The target was an L,D-transpeptidase from Candidatus Comchoanobacteraceae, possibly a single domain of the enzyme.

Target sequence: MHSLKKNESCIFILGRIQELRLCHQGQILKYPISTAKRGYGEQHNSFKTPRGWHYVRAIIGKEQPINTFFKARRPSNLSQDISGRILWLCGLESHNHTPQQHSMLRYIYIHGTPRKFLKTPSSIGCINMYNQDIAALCQKIPRYCKVFIDGEE

Starting nanobody (VHH), numbered sequentially along the chain: EVQLVESGGGLVQPGGSLRLSCAASGRTFSDLDFGWFRQAPGKGRELVASITDDDGLTYYPDSVEGRFTISRDNAKRMVYLQMNSLRAEDTAVYYCAAGDADRPGGGFDYWGQGTQVTVSS

Folding the sequences together gives this model.
């Protein structure tokens, strides 16, 4: 775990246990998640969750009701797997920031979902959260919050 | 399907400026995110700018930050790269690329043919 400055907020994705931990103001908040069914990897079109350091480059949907569906990052009246909020990740390391391994260009999100995943890997690359959990997360994280994805096989 | 055609490459002196254009045809332009990539001889492609389909959120790596500006004109179905303060290391083939924001788990799958930019005294 990288060191944190006093009062710094940071998100840790613990792939082995399908848990997101927010370190915030000296406390640790824990949320169930679902990462990729195919496991962890950085390659374009692998459908795997990329590893390593990232940051939240954009938060989409903060102004919307917590169960809002999204299509192409815009609110939708039709049911979608992506809902709640979208945290769009950008990689900070060479293995997740180069063109064929670029988390941002792969549309890797932490996002809400109406689907009950029961802490089981089931996505095609993104990190899924329940809508109420990601809404709570978004109220606490700073702009450009750092995210570490520990994919431990 | 999406077709991308770049133009505006050429020879320019160090410190000069050049504007690249990318015409997009095919599916709905507003659902696409766009990026400019470059590839110097013997090197891999690298991203130099991207812009989203919605609020025009941009991204630039440190190597071009402050010198390059990406923009889009949805009405004209055009994407632009303004390159200022050009340096010899900016010499490369520049590619316009697009990603379908409507395909979760997808990526930047559409590519143009490329246009050569040469920065030389």
């Amino acid at each position: 775990m990288h060191s944190l400055k006093k009062n710094e907020s940071c998100i840790f994705i613990l792939g082995r246990i399908q848990e997101l931990r927010l370190c915030h103001q000296g406390q640790i908040l824990k949320y169930p998640i679902s990462t990729a069914k195919r496991g962890y990897g950085e390659q374009h079109n692998s459908f795997k969750t990329p590893r390593g350091w990232h940051y939240v480059r954009a938060i989409i949907g903060k102004e919307q009701p917590i169960n809002t569906f999204f299509k192409a990052r815009r609110p939708s009246n039709l049911s979608q797997d992506i809902s709640g909020r979208i945290l769009w990740l950008c990689g900070l390391e060479s293995h997740n920031h180069t063109p064929q391994q670029h988390s941002m260009l792969r549309y890797i999100y932490i996002h809400g979902t109406p689907r009950k995943f029961l802490k089981t890997p089931s996505s095609i690359g993104c990190i899924n959260m329940y809508n109420q959990d990601i809404a709570a997360l978004c109220q606490k994280i700073p702009r450009y919050c750092k995210v570490f994805i520990d994919g431990e096989e | 399907e999406v077709q991308l055609v770049e133009s505006g490459g050429g020879l320019v002196q160090p410190g000069g400026s050049l504007r690249l254009s990318c015409a997009a045809s095919g599916r709905t332009f507003s659902d696409l995110d766009f990026g400019w990539f470059r590839q110097a001889p013997g090197k891999g492609r690298e991203l130099v700018a991207s812009i989203t389909d919605d609020d025009g959120l941009t991204y630039y790596p440190d190597s071009v930050e402050g010198r390059f500006t990406i923009s889009r004109d949805n009405a004209k179905r055009m994407v632009y790269l303004q390159m200022n303060s050009l340096r010899a290391e900016d010499t490369a083939v520049y590619y316009c690329a697009a990603g379908d924001a409507d395909r979760p788990g997808g990526g930047f799958d559409y590519w143009g043919q490329g246009t050569q930019v040469t920065v030389s005294s």

All structures were computed, and the effect of each change was judged from a prediction of the interface rather than measured.

The first variant was S30R+G106L. In the starting binder, S30 in CDR1 only grazed target R74, and G106 in CDR3 lay loosely beside target L105, R106 and Y107. Computed binding went up, and the variant became the current lead. R30 rested against target R74 and formed a backbone hydrogen bond with it, despite their like charges, while L106 made only light contact with target H44 and N45. Binder D31 and P104 also settled against target A72 and Y107, respectively. This closer fit may explain the gain, but neither change could be credited alone.

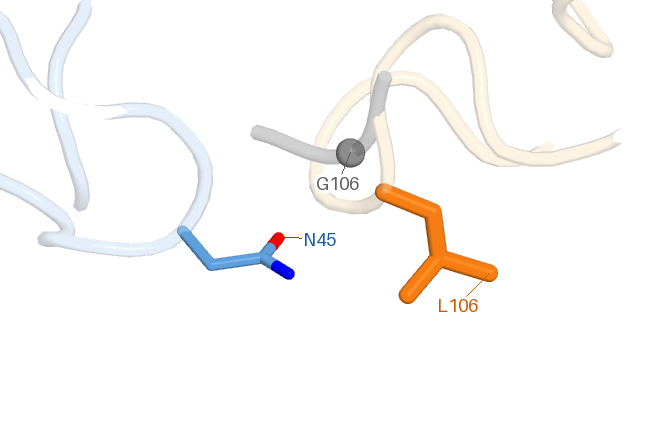
G106L near target N45, with the old side chain in gray, the new one in orange and target residues in blue, as in all close-ups. These views use one predicted model apiece and draw its polar contacts as dashes; a bond that most other predictions lack is treated as absent in the text.

D102Y+G107T altered CDR3, where D102 formed a salt bridge with target K71 and G107 brushed target H44, L105, R106 and Y107. The predicted loss was large, and both changes were dropped. The binder could no longer be placed reliably on the target, so there were no contacts to interpret. Either larger side chain might have disturbed the loop.

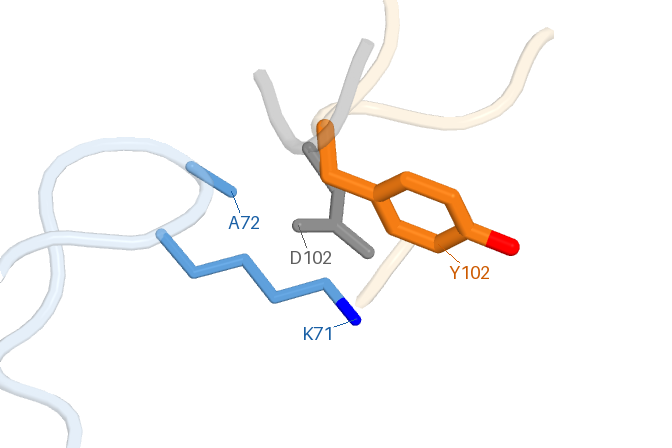
D102Y with target K71 and A72.

A101P+D109I replaced a CDR3 alanine that lay against target A72 and an aspartate hydrogen-bonded to target H44. The variant ranked lower and was set aside. P101 contacted target A72 and R73, but I109 found no stable partner. Framework contacts shifted as well: binder R45 and E46 reached target Q100 and P99, while F37 left target L105. The lost hydrogen bond or a loop stiffened by proline could have been responsible.

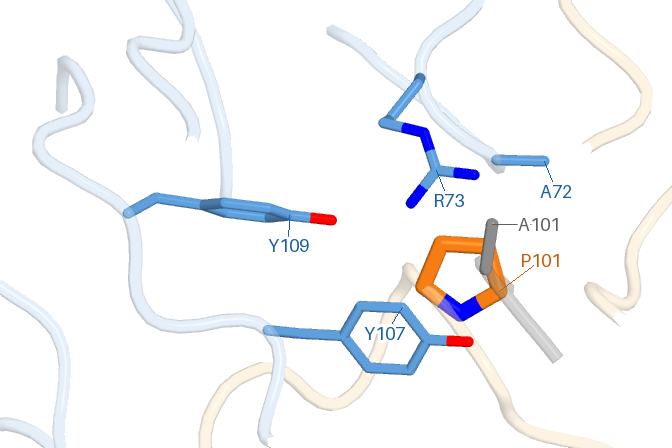
A101P with target A72, R73, Y107 and Y109.

R30G+P104L changed the CDR1 arginine next to target R74 and the CDR3 proline resting on target Y107. Computed binding went down, leaving the current lead in place. L104 extended to target I82 and Y109 as well as Y107, whereas G30 kept little contact with R74. The added hydrophobic contact may not have offset the loss of the arginine or of proline's backbone restraint.

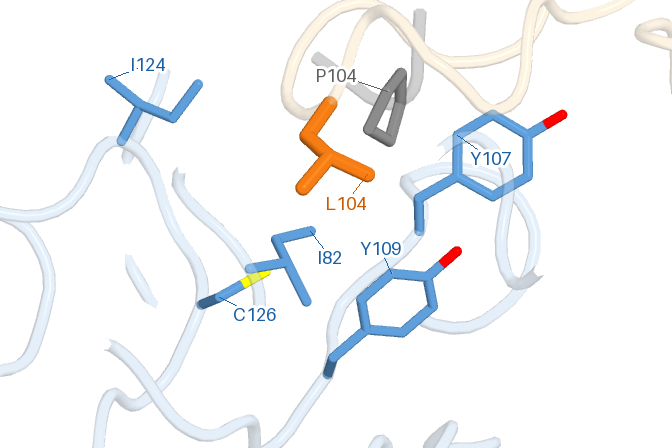
P104L with target I82, Y107, Y109, I124 and C126.

D100M+F108L involved two CDR3 residues. D100 hardly met target Y107, while F108 lay against target L105 and Y107 and shared a backbone-to-backbone hydrogen bond with L105. The pair was expected to reduce affinity and was not kept. M100 remained peripheral, and L108 retained side-chain contact with L105 but lost the hydrogen bond and the contact with Y107. A leucine may fill this site less well than an aromatic ring, although D100M could also have contributed.

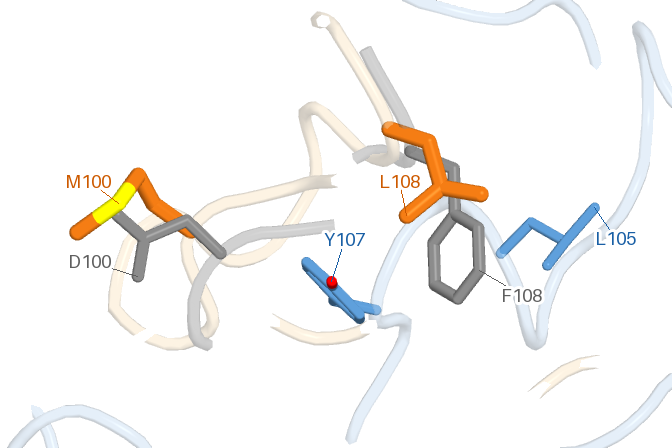
F108L and D100M with target L105 and Y107.

D102S was then tested alone, changing the CDR3 aspartate that paired with target K71. It gave a predicted gain and became the current lead. S102 still lay against K71, without the salt bridge, and binder L47 lost contact with target H102. These contacts did not explain the gain, but they suggested that the charge pair was dispensable.

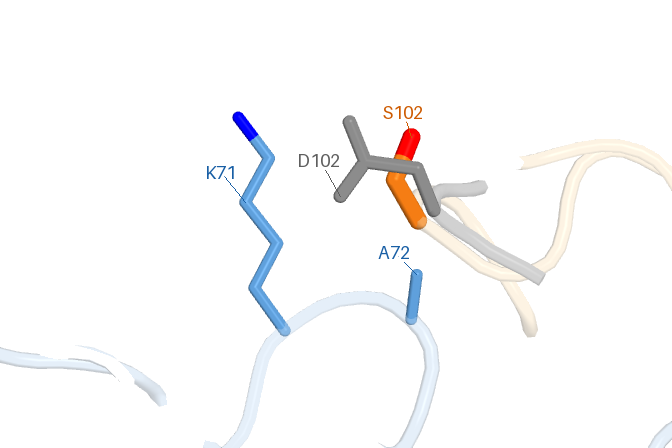
D102S with target K71 and A72.

G107T was applied by itself to the CDR3 glycine lying loosely along target H44, L105, R106 and Y107. Computed binding fell sharply, and glycine was retained. The binder shifted on the target, leaving T107 in faint contact with target H44 and N45. Binder L57 and Y59 found new partners, but F37 left target L105, D54 lost a salt bridge with target R74, and G99 lost its backbone hydrogen bond to target Y107. The loop probably needed glycine's small size or backbone freedom here, which could also account for the result of D102Y+G107T.

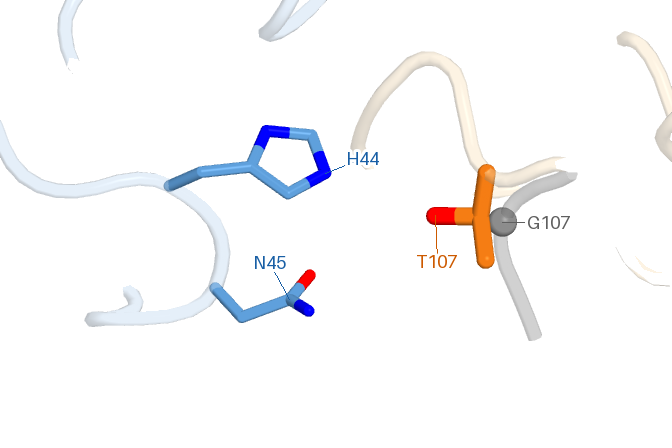
G107T with target H44 and N45, showing the old binder laid onto the new pose.

F108R replaced the CDR3 phenylalanine that contacted target L105 and Y107 and, in the current lead, made backbone hydrogen bonds to target H44 and L105. This variant ranked lower and was discarded. R108 still reached L105 and hydrogen-bonded to Y107, but both backbone bonds disappeared, and new contacts from binder residues 104 to 106 did not compensate. Together with the leucine variant, this suggested that a flat, nonpolar ring suited the site better than a flexible or charged chain.

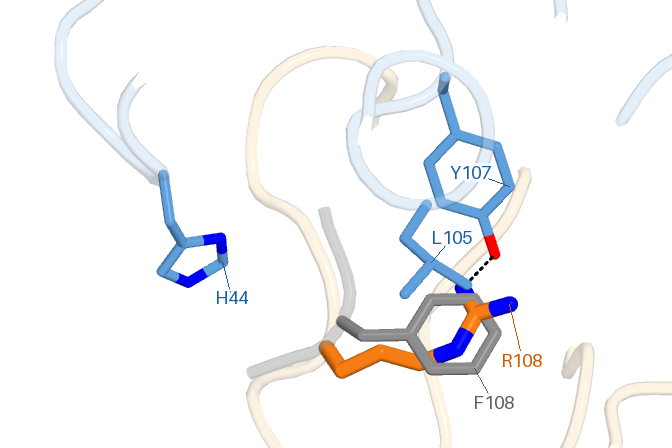
F108R with target H44, L105 and Y107.

R30S+S102D restored two starting residues, at positions where R30 had a backbone hydrogen bond to target R74 and S102 touched target K71. The result was a predicted loss, so the current lead stood. D102 regained its salt bridge with K71, but S30 only skimmed R74, and binder D54 lost its salt bridge with that arginine. Weaker engagement of R74 was a plausible cause, though the two changes were not separated.

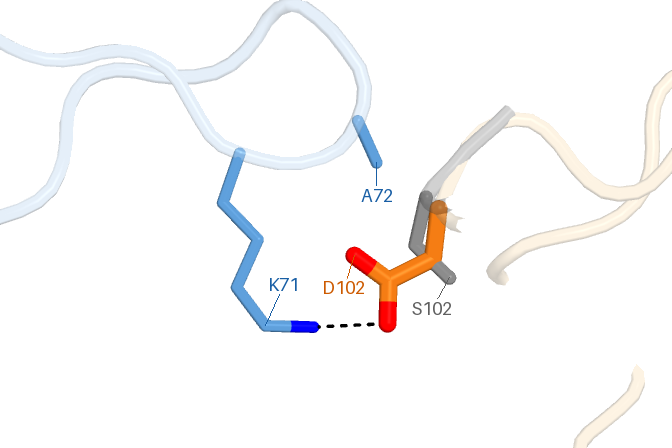
S102D with target K71 and A72.

D53H+Y59Q changed CDR2. By this stage D53 had only marginal contact with target R74, while Y59 lay against target H97 and M104 and hydrogen-bonded to H97. The pair was expected to enhance affinity and was carried forward as the current lead. H53 fitted against target A72 and R74 and hydrogen-bonded to the A72 backbone, and Q59 made hydrogen bonds to target Y55 and R57. Binder D54 moved from target R74 to R73, while L47 and L57 lost contact with target L105 and R57, respectively. Better-placed hydrogen bonds probably outweighed these losses, but the share of each change was unknown.

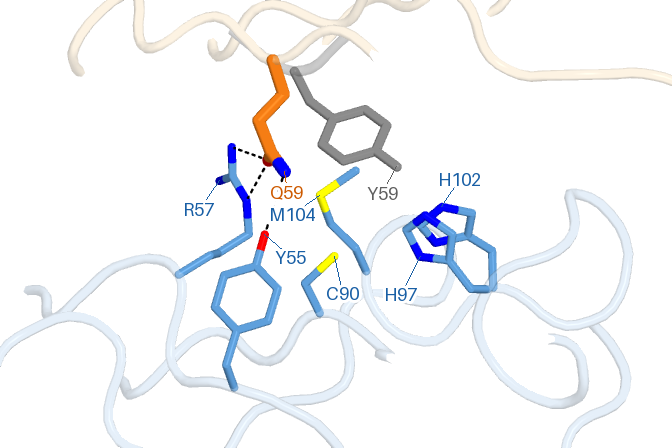
Y59Q with target Y55, R57, C90, H97, H102 and M104.

T52S removed a methyl group from the CDR2 threonine resting on target W88. Computed binding was essentially unchanged, and threonine stayed. S52 kept the contact with W88, suggesting that the methyl group added little.

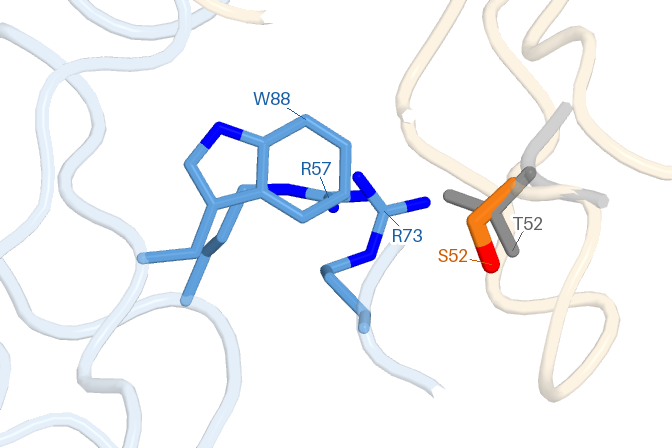
T52S with target R57, R73 and W88.

G99Y put an aromatic side chain on the CDR3 glycine whose backbone hydrogen-bonded to target Y107. The variant ranked far lower and was not pursued. Y99 leaned against Y107, but the hydrogen bond was gone. Binder P104 also lost Y107, F108 lost its backbone bond to target L105, and F37 left target P99. A side chain here probably displaced CDR3 from its close fit, which added contacts from binder L47, L57 and Q59 could not offset.

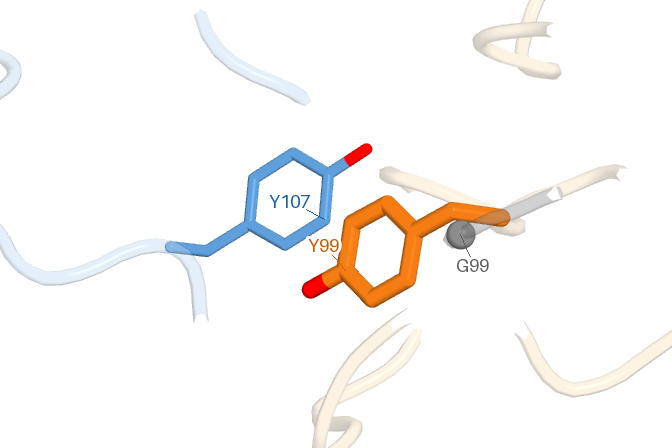
G99Y with target Y107.

S102D alone returned aspartate to the CDR3 position touching target K71. Predicted affinity stayed about level, and serine was kept. The salt bridge with K71 formed again with no evident benefit, perhaps because pairing the charges only repaid the cost of taking them from water. The earlier advantage of serine therefore seemed to depend on the surrounding sequence.

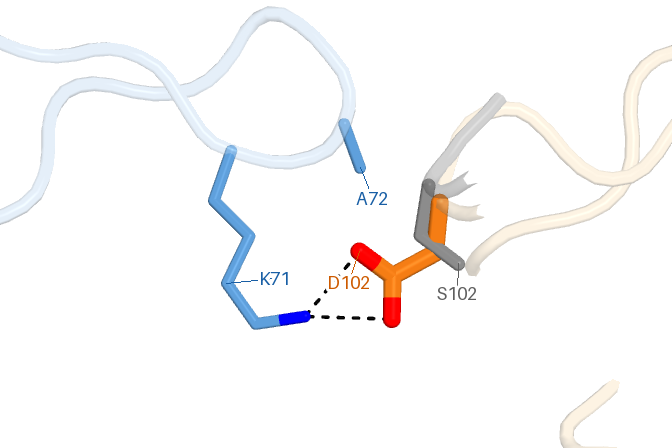
S102D with target K71 and A72.

G99S placed a small polar side chain at the glycine whose backbone bonded to target Y107. It was expected to reduce affinity greatly and was dropped. S99 did hydrogen-bond to Y107, but this replaced the backbone bond, while binder F37 lost target P99 and L105, and Q59 lost its bond to target Y55. Since serine and tyrosine both brought large predicted losses, the position appeared to have no room for a side chain, or to need a backbone shape favored by glycine.

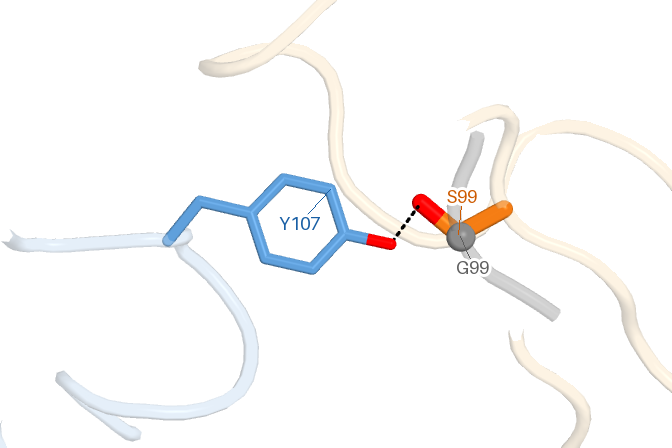
G99S with target Y107.

D55E+S102D combined a change at CDR2 D55, which had no consistent target partner, with another at S102, beside target K71. The variant ranked about level with the current lead and was not adopted. E55 also stayed clear of the target, and D102 again paired with K71. Lengthening an unengaged acidic side chain apparently mattered little, and the salt bridge again brought no clear benefit.

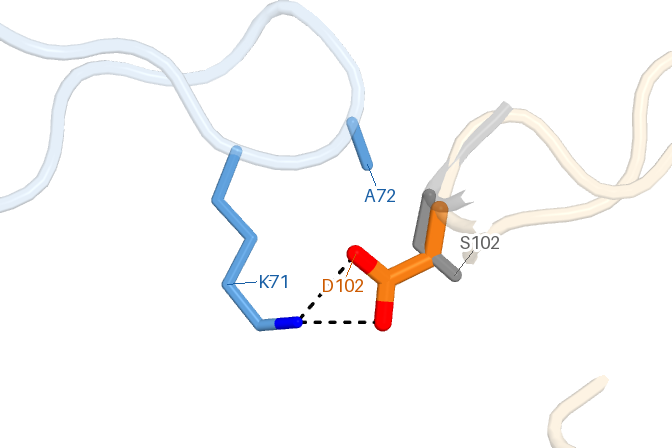
S102D with target K71 and A72.

S50F+G105S changed S50 in CDR2, which just reached target M104, and G105 in CDR3, which lay loosely near target N45, F47 and I124. Computed binding went up, and both changes were kept. F50 nestled against target W88, M104 and L105, and S105 contacted target I124. Binder Q59 also met target M104, while D109 lost its hydrogen bond to target H44. Covering a hydrophobic patch with an aromatic ring was a likely source of the gain, although F50 was not tested without S105.

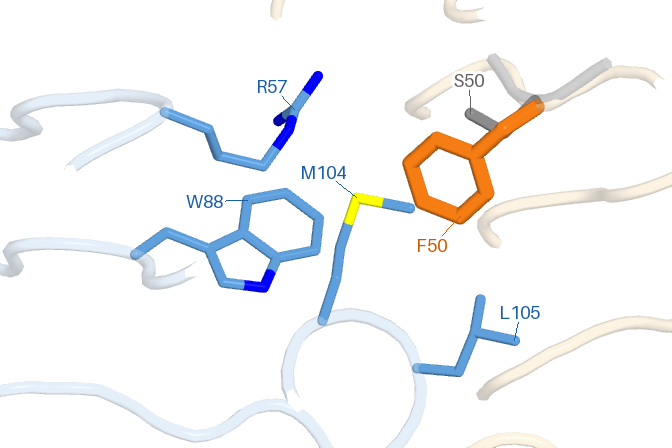
S50F with target R57, W88, M104 and L105.

This last variant was the best overall. It carried S30R+S50F+D53H+Y59Q+D102S+G105S+G106L, ranked far higher than the starting nanobody and had a confidently predicted interface.

Final sequence: EVQLVESGGGLVQPGGSLRLSCAASGRTFRDLDFGWFRQAPGKGRELVAFITHDDGLTQYPDSVEGRFTISRDNAKRMVYLQMNSLRAEDTAVYYCAAGDASRPSLGFDYWGQGTQVTVSS

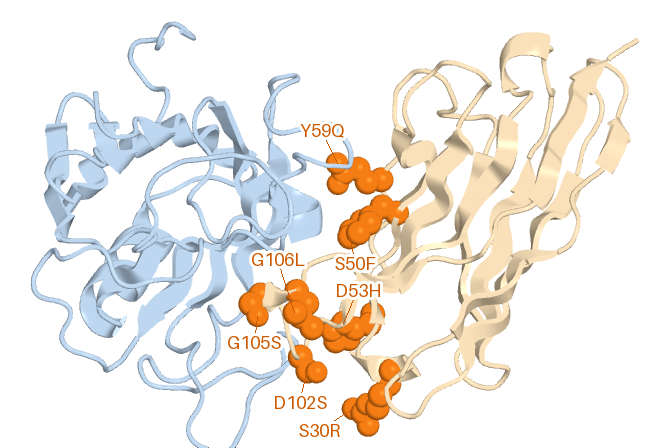
The final complex, with the target in pale blue, the binder in pale orange and side chains that differ from the start as orange spheres.

Overall, the predictions favored aromatic binder side chains over the target's nonpolar surface: F37 against P99 and L105, F50 against W88, M104 and L105, and F108 against L105 and Y107. Target Y107 was central, also contacting binder P104 and forming hydrogen bonds with binder D33 and the backbone of G99. Around the basic target loop from K71 to R74, the favored design used acidic D33 and D54 to pair with R73, D31 to pair with R74, and H53 to hydrogen-bond with the A72 backbone and R74. Polar Q59 bonded to target R57. Binder R30 was present in every improved lead despite its like charge near R74, but it was never tested alone.

Serine or threonine served equally at binder position 52, as did aspartate or glutamate at 55, and a salt bridge from position 102 to target K71 offered no predicted advantage. The predictions argued most strongly against adding side chains at binder G99 and G107, and also against replacing the ring of F108. New contacts were not enough when they came at the expense of the backbone hydrogen bonds holding CDR3 against target L105 and Y107.